A glutamine in a short helix stands at the centre of this site, between a loop on one side and a glutamate and a short strand on the other. The target is an RNA-binding S4 domain-containing protein from Gammaproteobacteria, possibly a single domain of it, and the binder is a nanobody. All structures were modelled, and every change in binding described here is a prediction rather than a measurement.

Target sequence: MAESVRLDRWLWAARFFKTRRLAVDAIKGGKVDVDGVRAKPARAVRAGNRLLIRKGPQTFEVDVEGLAEQRGPAPQAEALYTETDASVRA

Starting nanobody: DVQLVESGGGLVQAGGSLGLSCAASGTLSSVNVMGWYRQAPGKQREMVATSTSGGKTFYADSAKGRFTISRDNAKNTVYLQMNSLKPEDTAVYYCNYAEWTSSGKLLEYWGQGTQVTVSS

Modelled complex:
Amino acid sequence: MAESVRLDRWLWAARFFKTRRLAVDAIKGGKVDVDGVRAKPARAVRAGNRLLIRKGPQTFEVDVEGLAEQRGPAPQAEALYTETDASVRA
Amino acid sequence: DVQLVESGGGLVQAGGSLGLSCAASGTLSSVNVMGWYRQAPGKQREMVATSTSGGKTFYADSAKGRFTISRDNAKNTVYLQMNSLKPEDTAVYYCNYAEWTSSGKLLEYWGQGTQVTVSS
Repeated sequence: MAESVRLDRWLWAARFFKTRRLAVDAIKGGKVDVDGVRAKPARAVRAGNRLLIRKGPQTFEVDVEGLAEQRGPAPQAEALYTETDASVRA
Repeated sequence: DVQLVESGGGLVQAGGSLGLSCAASGTLSSVNVMGWYRQAPGKQREMVATSTSGGKTFYADSAKGRFTISRDNAKNTVYLQMNSLKPEDTAVYYCNYAEWTSSGKLLEYWGQGTQVTVSS
């Protein structure tokens, strides 16, 4: 039973990146922080973690609501997280 | 296990309105999506409107401006208000509940469907 998922897989499953490889590249490039700390692709993500995701000109700040090891349709992926008020206003 | 109870279908004249509801019960995840899909004879089932547990909503182009999805998380119930109905909206409407398990798997449950018929 998994209580966490790898950061690279979660980002792909939540549809922040089209492929898991793109997620890995972004993490290695320093584009993703978990709870204020630059993360590695294998970083364990849990519900309650706060992610900062720098994707091109956009920066997303999200709270992890659920875990995913697979990629579903966009509505289902959107249930996995909540954007913070700061992220939505930016 | 999840059970879905749908209500609200029926026969209505073009231009009329109907409200659908769907209550989910059983062992529910706090991370879920509820919504409505429809299937007309000879066509594929299509999404009409969905609402996430976090309050995000999605609509098919055919539903925008006419249908409104709303949700009562305390009752685990989703509602679809359908206005300005057209004969093209005639279909069986299915409630859908999808959840992410603690292991990261996506599980889906479907209602038995309710008929909506819009006469010209």

Residues are numbered sequentially along each chain, without an antibody scheme. The glutamine, target Gln76, lies in the helix from Pro75 to Leu80. In the starting model, the binder's Val33, Ala98, Trp100 and Leu106 gathered around it. CDR1 also reached target Glu65, Gly66 and Ala79, while CDR3 formed hydrogen bonds with the loop at target Glu69 and Gln70. In CDR2, Thr52 and Phe58 lay against the helix, and Lys56 made a salt bridge with target Glu78. Each step made one change to the running best.

## Step 1: Leu106→Ile

Leu106→Ile, in CDR3, ranked far lower than the starting design. The leucine had rested against target Gln76 while its backbone hydrogen-bonded to Gln70, but the variant could not be placed reliably on the target. Isoleucine branches closer to the backbone, which may have mattered in this sequence, though no dependable structure showed how.

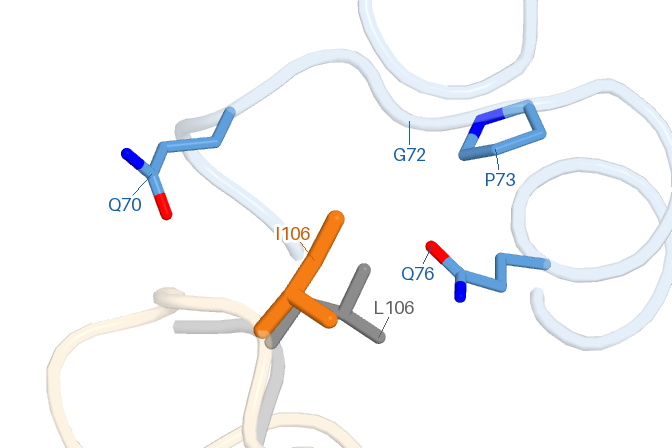
Leu106→Ile beside target Gln70, Gly72, Pro73 and Gln76, with the old side chain gray, the new one orange and the target's residues blue. These views use one predicted model apiece and draw its polar contacts as dashes; the text counts only contacts that most of the models share.

## Step 2: Gly104→Phe

Predicted affinity decreased with Gly104→Phe in CDR3. The backbone hydrogen bond to target Glu69 survived, and the ring added contacts with Glu3, Val5 and Leu67 through Glu69. Elsewhere, binder Val33 reached target Pro75 and Thr52 lost Glu78. The extra contact may have cost the loop a shape that glycine adopts easily.

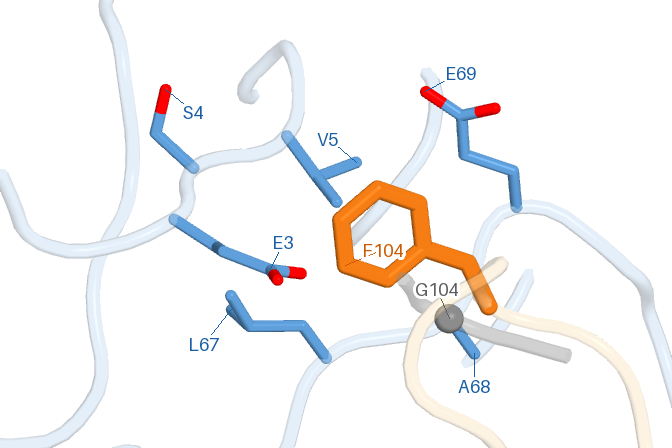
Gly104→Phe among target residues Glu3 to Val5 and Leu67 to Glu69.

## Step 3: Trp100→Met

Trp100→Met, in CDR3, was predicted to be severely damaging. Tryptophan had spanned target Ala68, Gln70, Gln76 and Leu80 and hydrogen-bonded to the Gln76 backbone. With methionine, no credible binding arrangement emerged. A thin, flexible side chain with no hydrogen-bond donor probably could not replace a broad ring bridging loop and helix.

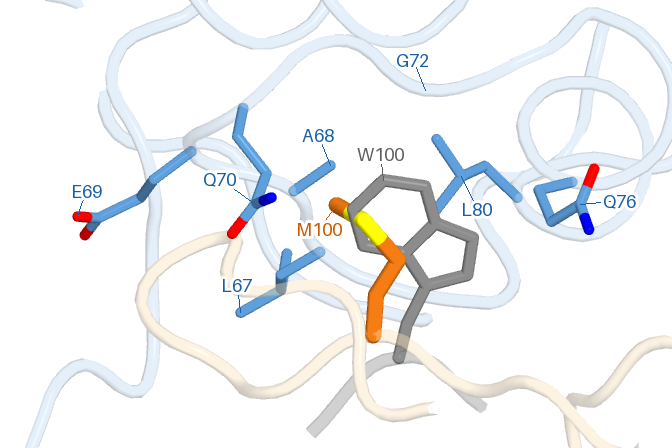
Trp100→Met, overlaid on the earlier design's pose, near target Ala68, Gln70, Gln76 and Leu80.

## Step 4: Thr50→Ile

Thr50→Ile in CDR2 left the ranking about level. Isoleucine turned a glancing contact with target Pro75 into a close one, but binder Phe58 lost that proline and Val31 lost target Glu65. One nonpolar contact seemed to replace another, and the change was not kept.

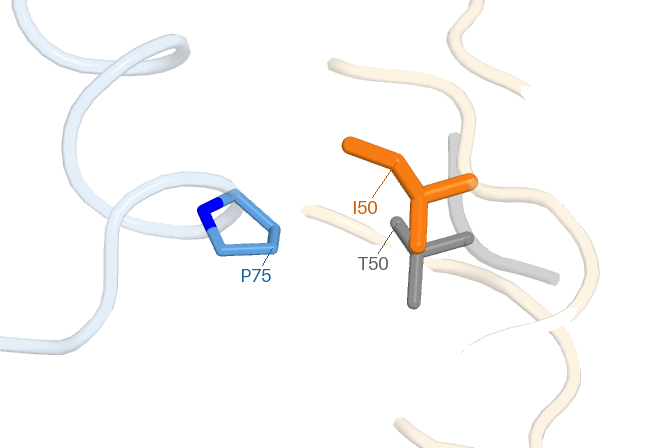
Thr50→Ile next to target Pro75.

## Step 5: Lys105→Ser

With Lys105→Ser in CDR3, predicted affinity decreased sharply. Both side chains only grazed target Gln70, and binder Gly104 even gained a backbone hydrogen bond to it. The contacts did not explain the drop, although losing a positive charge near target Glu69 may have contributed.

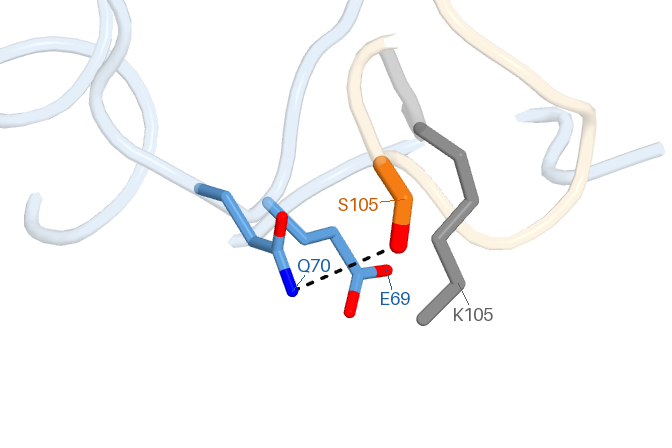
Lys105→Ser near target Glu69 and Gln70.

## Step 6: Asn32→Ser

Asn32→Ser, in CDR1, ranked higher and became the running best. Neither residue did more than brush target Ala79. However, binder Val33 now met target Pro75 and Leu106 settled against Gln70, while Val31 lost Glu65. The smaller side chain may have let the neighbouring loops sit more comfortably.

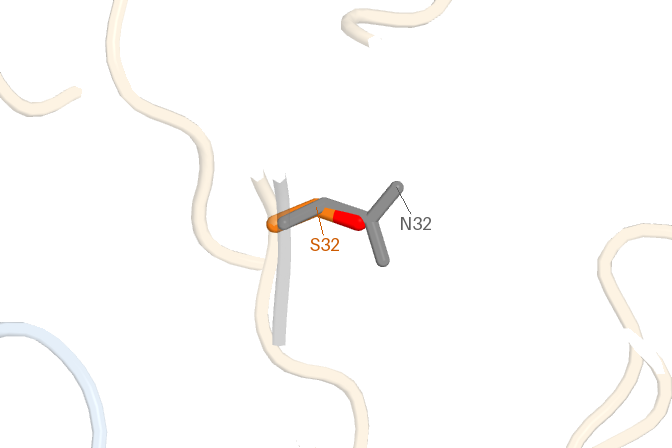
Asn32→Ser, with no target residue close enough to be drawn.

## Step 7: Glu108→Leu

Glu108→Leu in CDR3 was predicted to destabilize the complex. Glutamate had been marginally in contact with target Gln76, whereas leucine made no lasting contact at all. A carboxylate can accept a hydrogen bond from a glutamine amide, so this edge may suit a polar side chain.

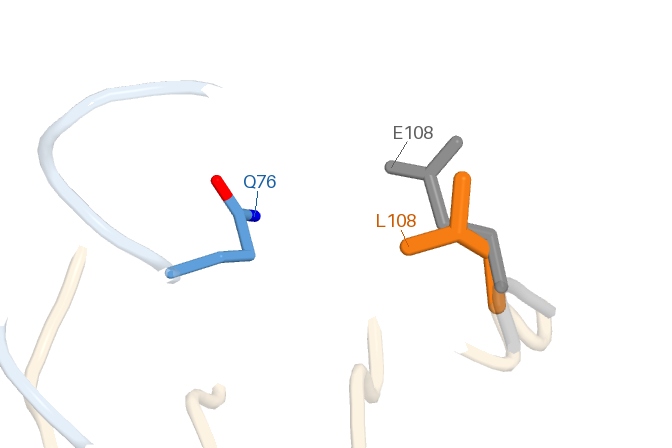
Glu108→Leu near target Gln76.

## Step 8: Gly104→Met

The change Gly104→Met ranked far below the running best. Methionine kept the backbone bond to target Glu69 and spread across Glu3 to Val5 and Leu67 to Glu69. Meanwhile, binder Thr52 lost target Glu78 and Leu106 lost its close contact with Gln70. Flexible bulk fared poorly, as aromatic bulk had, suggesting that the position needed to stay small.

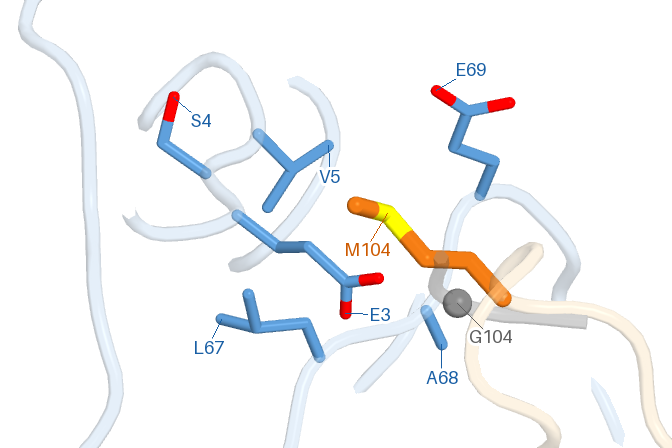
Gly104→Met among target Glu3, Ser4, Val5, Leu67, Ala68 and Glu69.

## Step 9: Ser103→Pro

Ser103→Pro, in CDR3, was predicted to destabilize the complex strongly. Serine had lightly touched target Glu3 and Glu69, and proline grazed only Glu69. Further along, binder Leu106 lost both its backbone hydrogen bond and its close contact with target Gln70. Proline's constrained backbone probably bent the loop out of register.

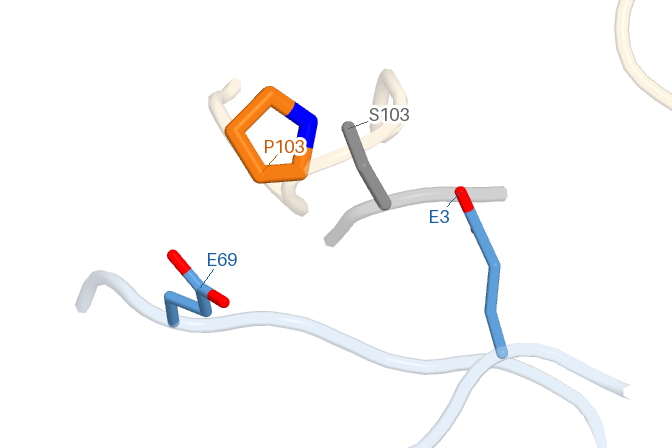
Ser103→Pro near target Glu3 and Glu69.

## Step 10: Phe58→Ile

Predicted affinity increased with Phe58→Ile in CDR2, and this change joined Ser32 in the running best. The ring had lain against target Pro75 and Glu78. Isoleucine retained only Pro75, which binder Val33 ceased to contact. A compact aliphatic group may have fitted the proline better, since added contact could not account for the gain.

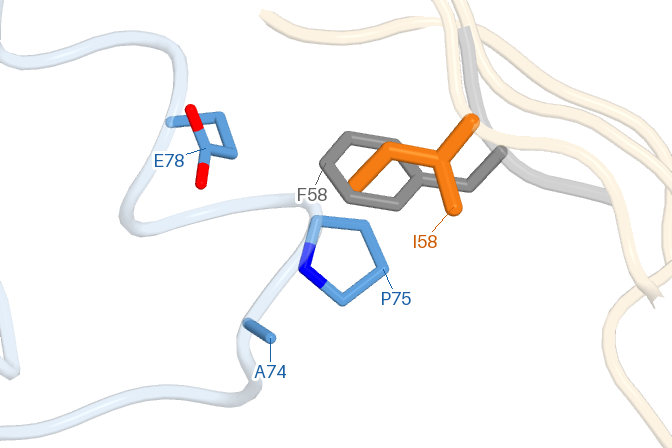
Phe58→Ile beside target Ala74, Pro75 and Glu78.

## Step 11: Leu28→Ser

Leu28→Ser in CDR1 was predicted to be advantageous and was carried forward with Ser32 and Ile58. Neither residue had a persistent contact with the target, and binder Glu108 lost a hydrogen bond it had been making to target Gln76. The interface offered no explanation, so an effect on CDR1's own shape was only a possibility.

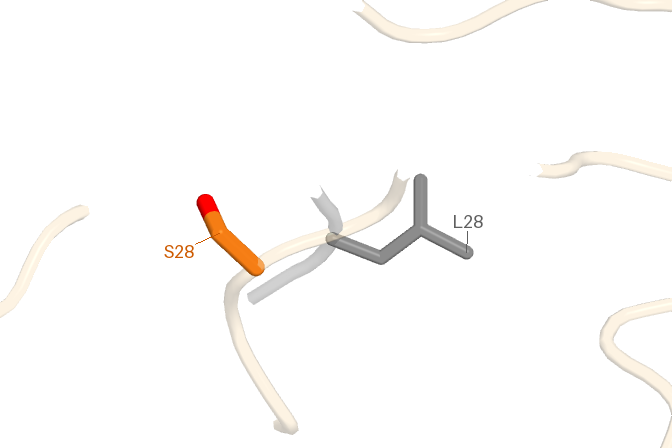
Leu28→Ser, with no target residue near enough to appear.

## Step 12: Ser102→Asn

Ser102→Asn, in CDR3, was predicted to be tolerated, with no clear gain, and was not adopted. Both residues skimmed target Glu3 and Leu67. Exchanging small polar groups at the rim apparently mattered little.

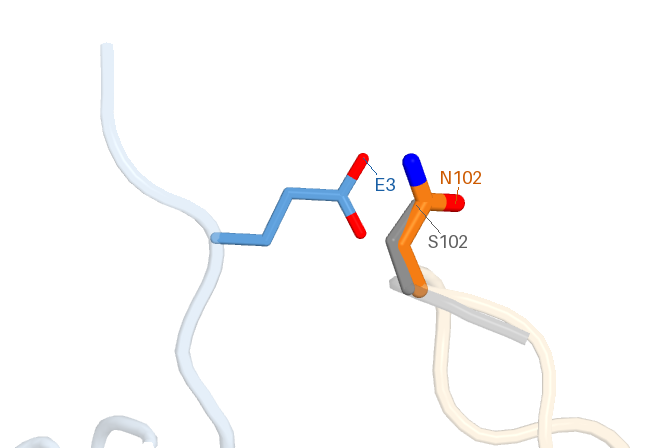
Ser102→Asn near target Glu3.

## Step 13: Leu106→Ile

Leu106→Ile, now made alongside Ser28, Ser32 and Ile58, ranked about the same as the running best, which kept leucine. Isoleucine preserved the backbone bond to target Gln70 and the contact with Gln76, but no longer nestled against Gln70. Binder Glu108 regained its bond to Gln76, and Lys56 lost side-chain contact with target Tyr81.

The large penalty in step 1 therefore depended on the surrounding sequence. The accepted changes may have made the binding arrangement more robust, but none could be credited individually.

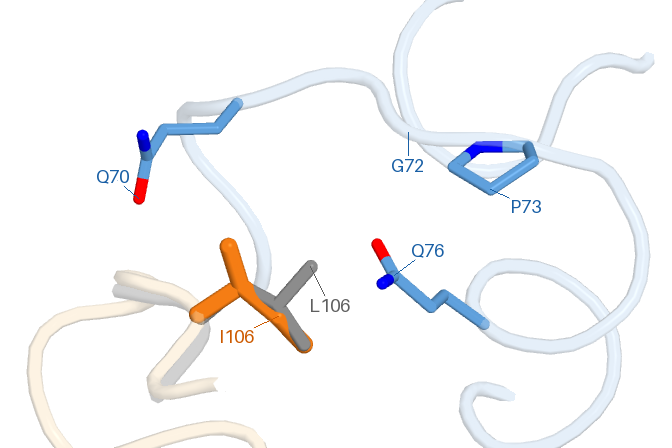
Leu106→Ile beside target Gln70, Gly72, Pro73 and Gln76.

## Step 14: Ser102→Arg

Predicted affinity was essentially unchanged by Ser102→Arg, so serine stayed. Arginine grazed target Met1 as well as Glu3 and Leu67, but formed no salt bridge. Together with the asparagine result, this suggested an exposed position with little preference among polar residues.

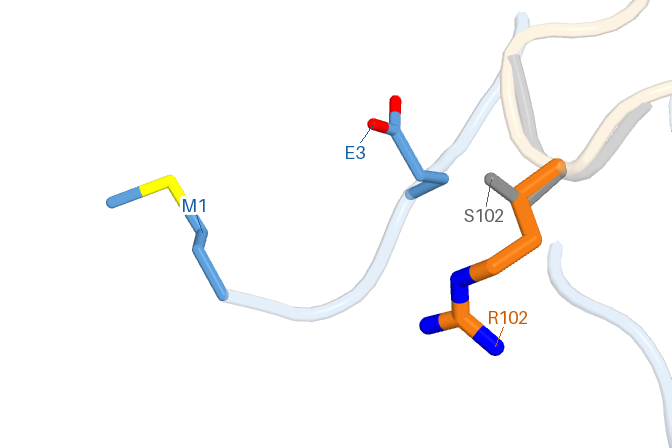
Ser102→Arg near target Met1 and Glu3.

## Step 15: Gly104→His

Gly104→His ranked lower than the running best. Histidine maintained the backbone bond to target Glu69 and met Glu3, Val5 and Leu67 through Glu69, much as phenylalanine had. A polar ring had now also fallen short of glycine, which pointed to size or backbone freedom as the likely constraint.

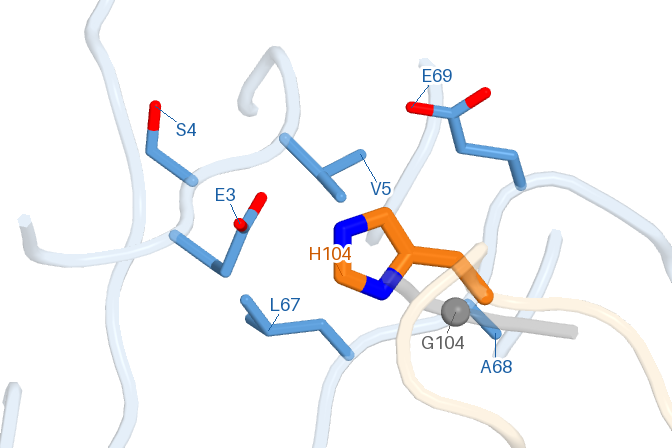
Gly104→His among target residues Glu3 to Val5 and Leu67 to Glu69.

## Step 16: Ser103→Lys

Ser103→Lys was predicted to be neutral and was not retained. Lysine replaced serine's faint contacts with a salt bridge to target Glu3. Such a pair may gain little at a rim, where water competes for both charges. The result also suggested that proline's trouble here had come from its backbone rather than its bulk.

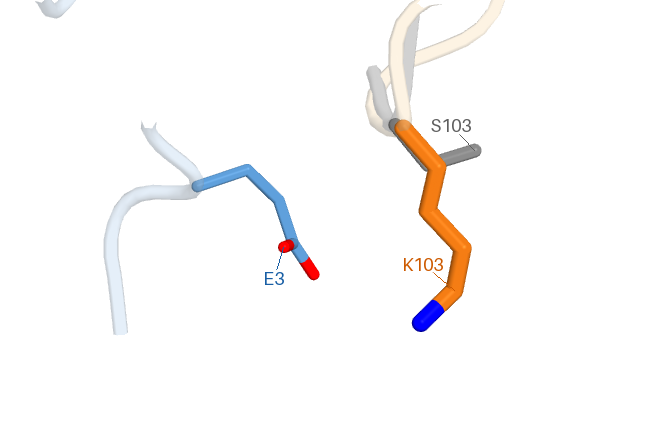
Ser103→Lys near target Glu3.

## Step 17: Thr52→Val

The ranking hardly moved with Thr52→Val in CDR2, and threonine remained. The similarly shaped valine still rested against target Glu78 and Ala79. Binder Lys56 lost its hydrogen bonds to the Glu78 and Tyr81 backbones and its snug fit against Glu78, while Ile58 reached Glu78 and Glu108 bonded to Gln76. These shifts may have cancelled out.

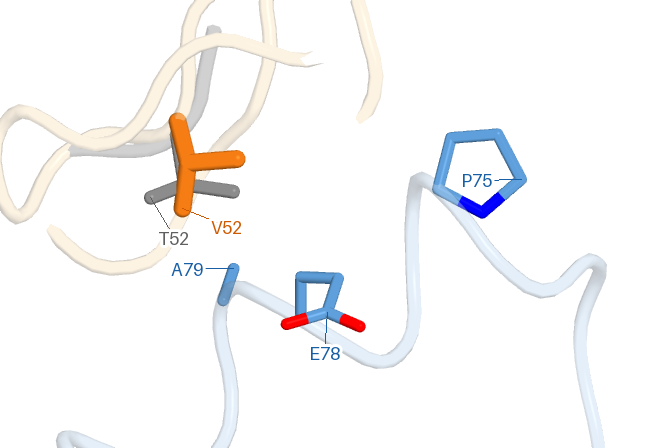
Thr52→Val beside target Pro75, Glu78 and Ala79.

## Step 18: Gly54→Ser

Gly54→Ser, in CDR2, made no appreciable difference to predicted affinity and was set aside. Glycine had just reached target Thr82, and serine also brushed Tyr81, which binder Lys56 no longer lay against. There seemed to be room for a small side chain, but little for it to do.

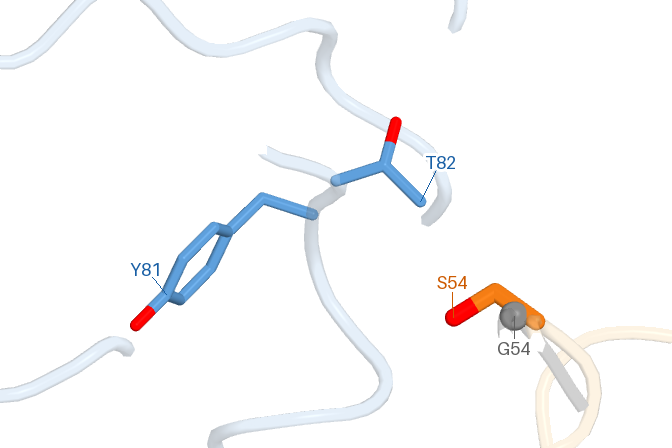
Gly54→Ser near target Tyr81 and Thr82.

## Step 19: Val33→Trp

Val33→Trp in CDR1 was predicted to be highly damaging. Valine had fitted against target Gln76, and the tryptophan variant yielded no trustworthy complex. The large ring probably had no room so close to the helix.

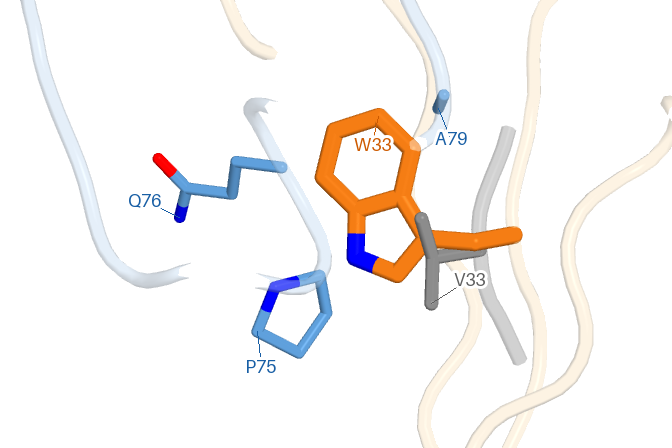
Val33→Trp beside target Pro75, Gln76 and Ala79.

## The resulting design

The best design overall carried Leu28→Ser, Asn32→Ser and Phe58→Ile. It ranked far higher than the start, and its interface was predicted with confidence.

Final nanobody: DVQLVESGGGLVQAGGSLGLSCAASGTSSSVSVMGWYRQAPGKQREMVATSTSGGKTIYADSAKGRFTISRDNAKNTVYLQMNSLKPEDTAVYYCNYAEWTSSGKLLEYWGQGTQVTVSS

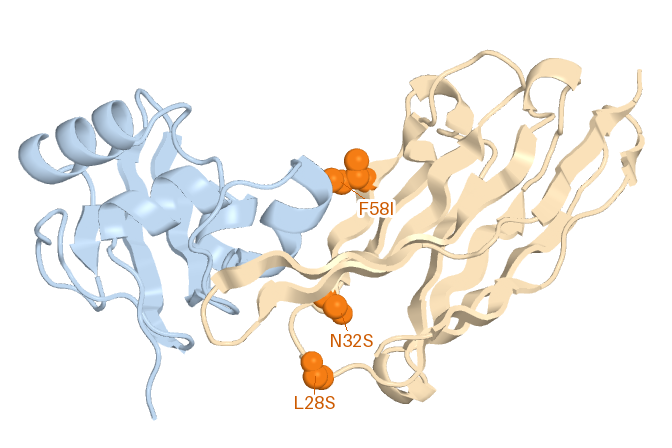
The whole final complex, with the target pale blue, the binder pale orange and the side chains that differ from the start as orange spheres.

## What this target wants

The predictions favored a close fit around target Gln76. Binder Trp100 bridged helix and loop, Val33 and Leu106 flanked the glutamine, and Asn96 hydrogen-bonded to it in the final model. Position 100 appeared to need its large, hydrogen-bonding ring and position 33 a small side chain. Leucine was the safer choice at 106, where isoleucine was tolerated only in the later sequence.

Along the target's loop, the models favored preserving the backbone bonds from binder Gly104 to Glu69 and from Leu106 to Gln70. They argued against bulk at 104, proline at 103, serine in place of Lys105 and leucine in place of Glu108.

Along the helix, compact binder residues were favored: Ile58 and Thr50 against target Pro75, Thr52 against Glu78 and Ala79, and Val31 between Gly66 and Ala79. Binder Lys56 supplied the charge for target Glu78, though it was never itself changed. Serine was preferred at binder positions 28 and 32, despite little or no direct contact. The rim positions 54, 102 and 103 accepted other polar residues without predicted benefit, and extra contacts around target Glu3 never raised the ranking.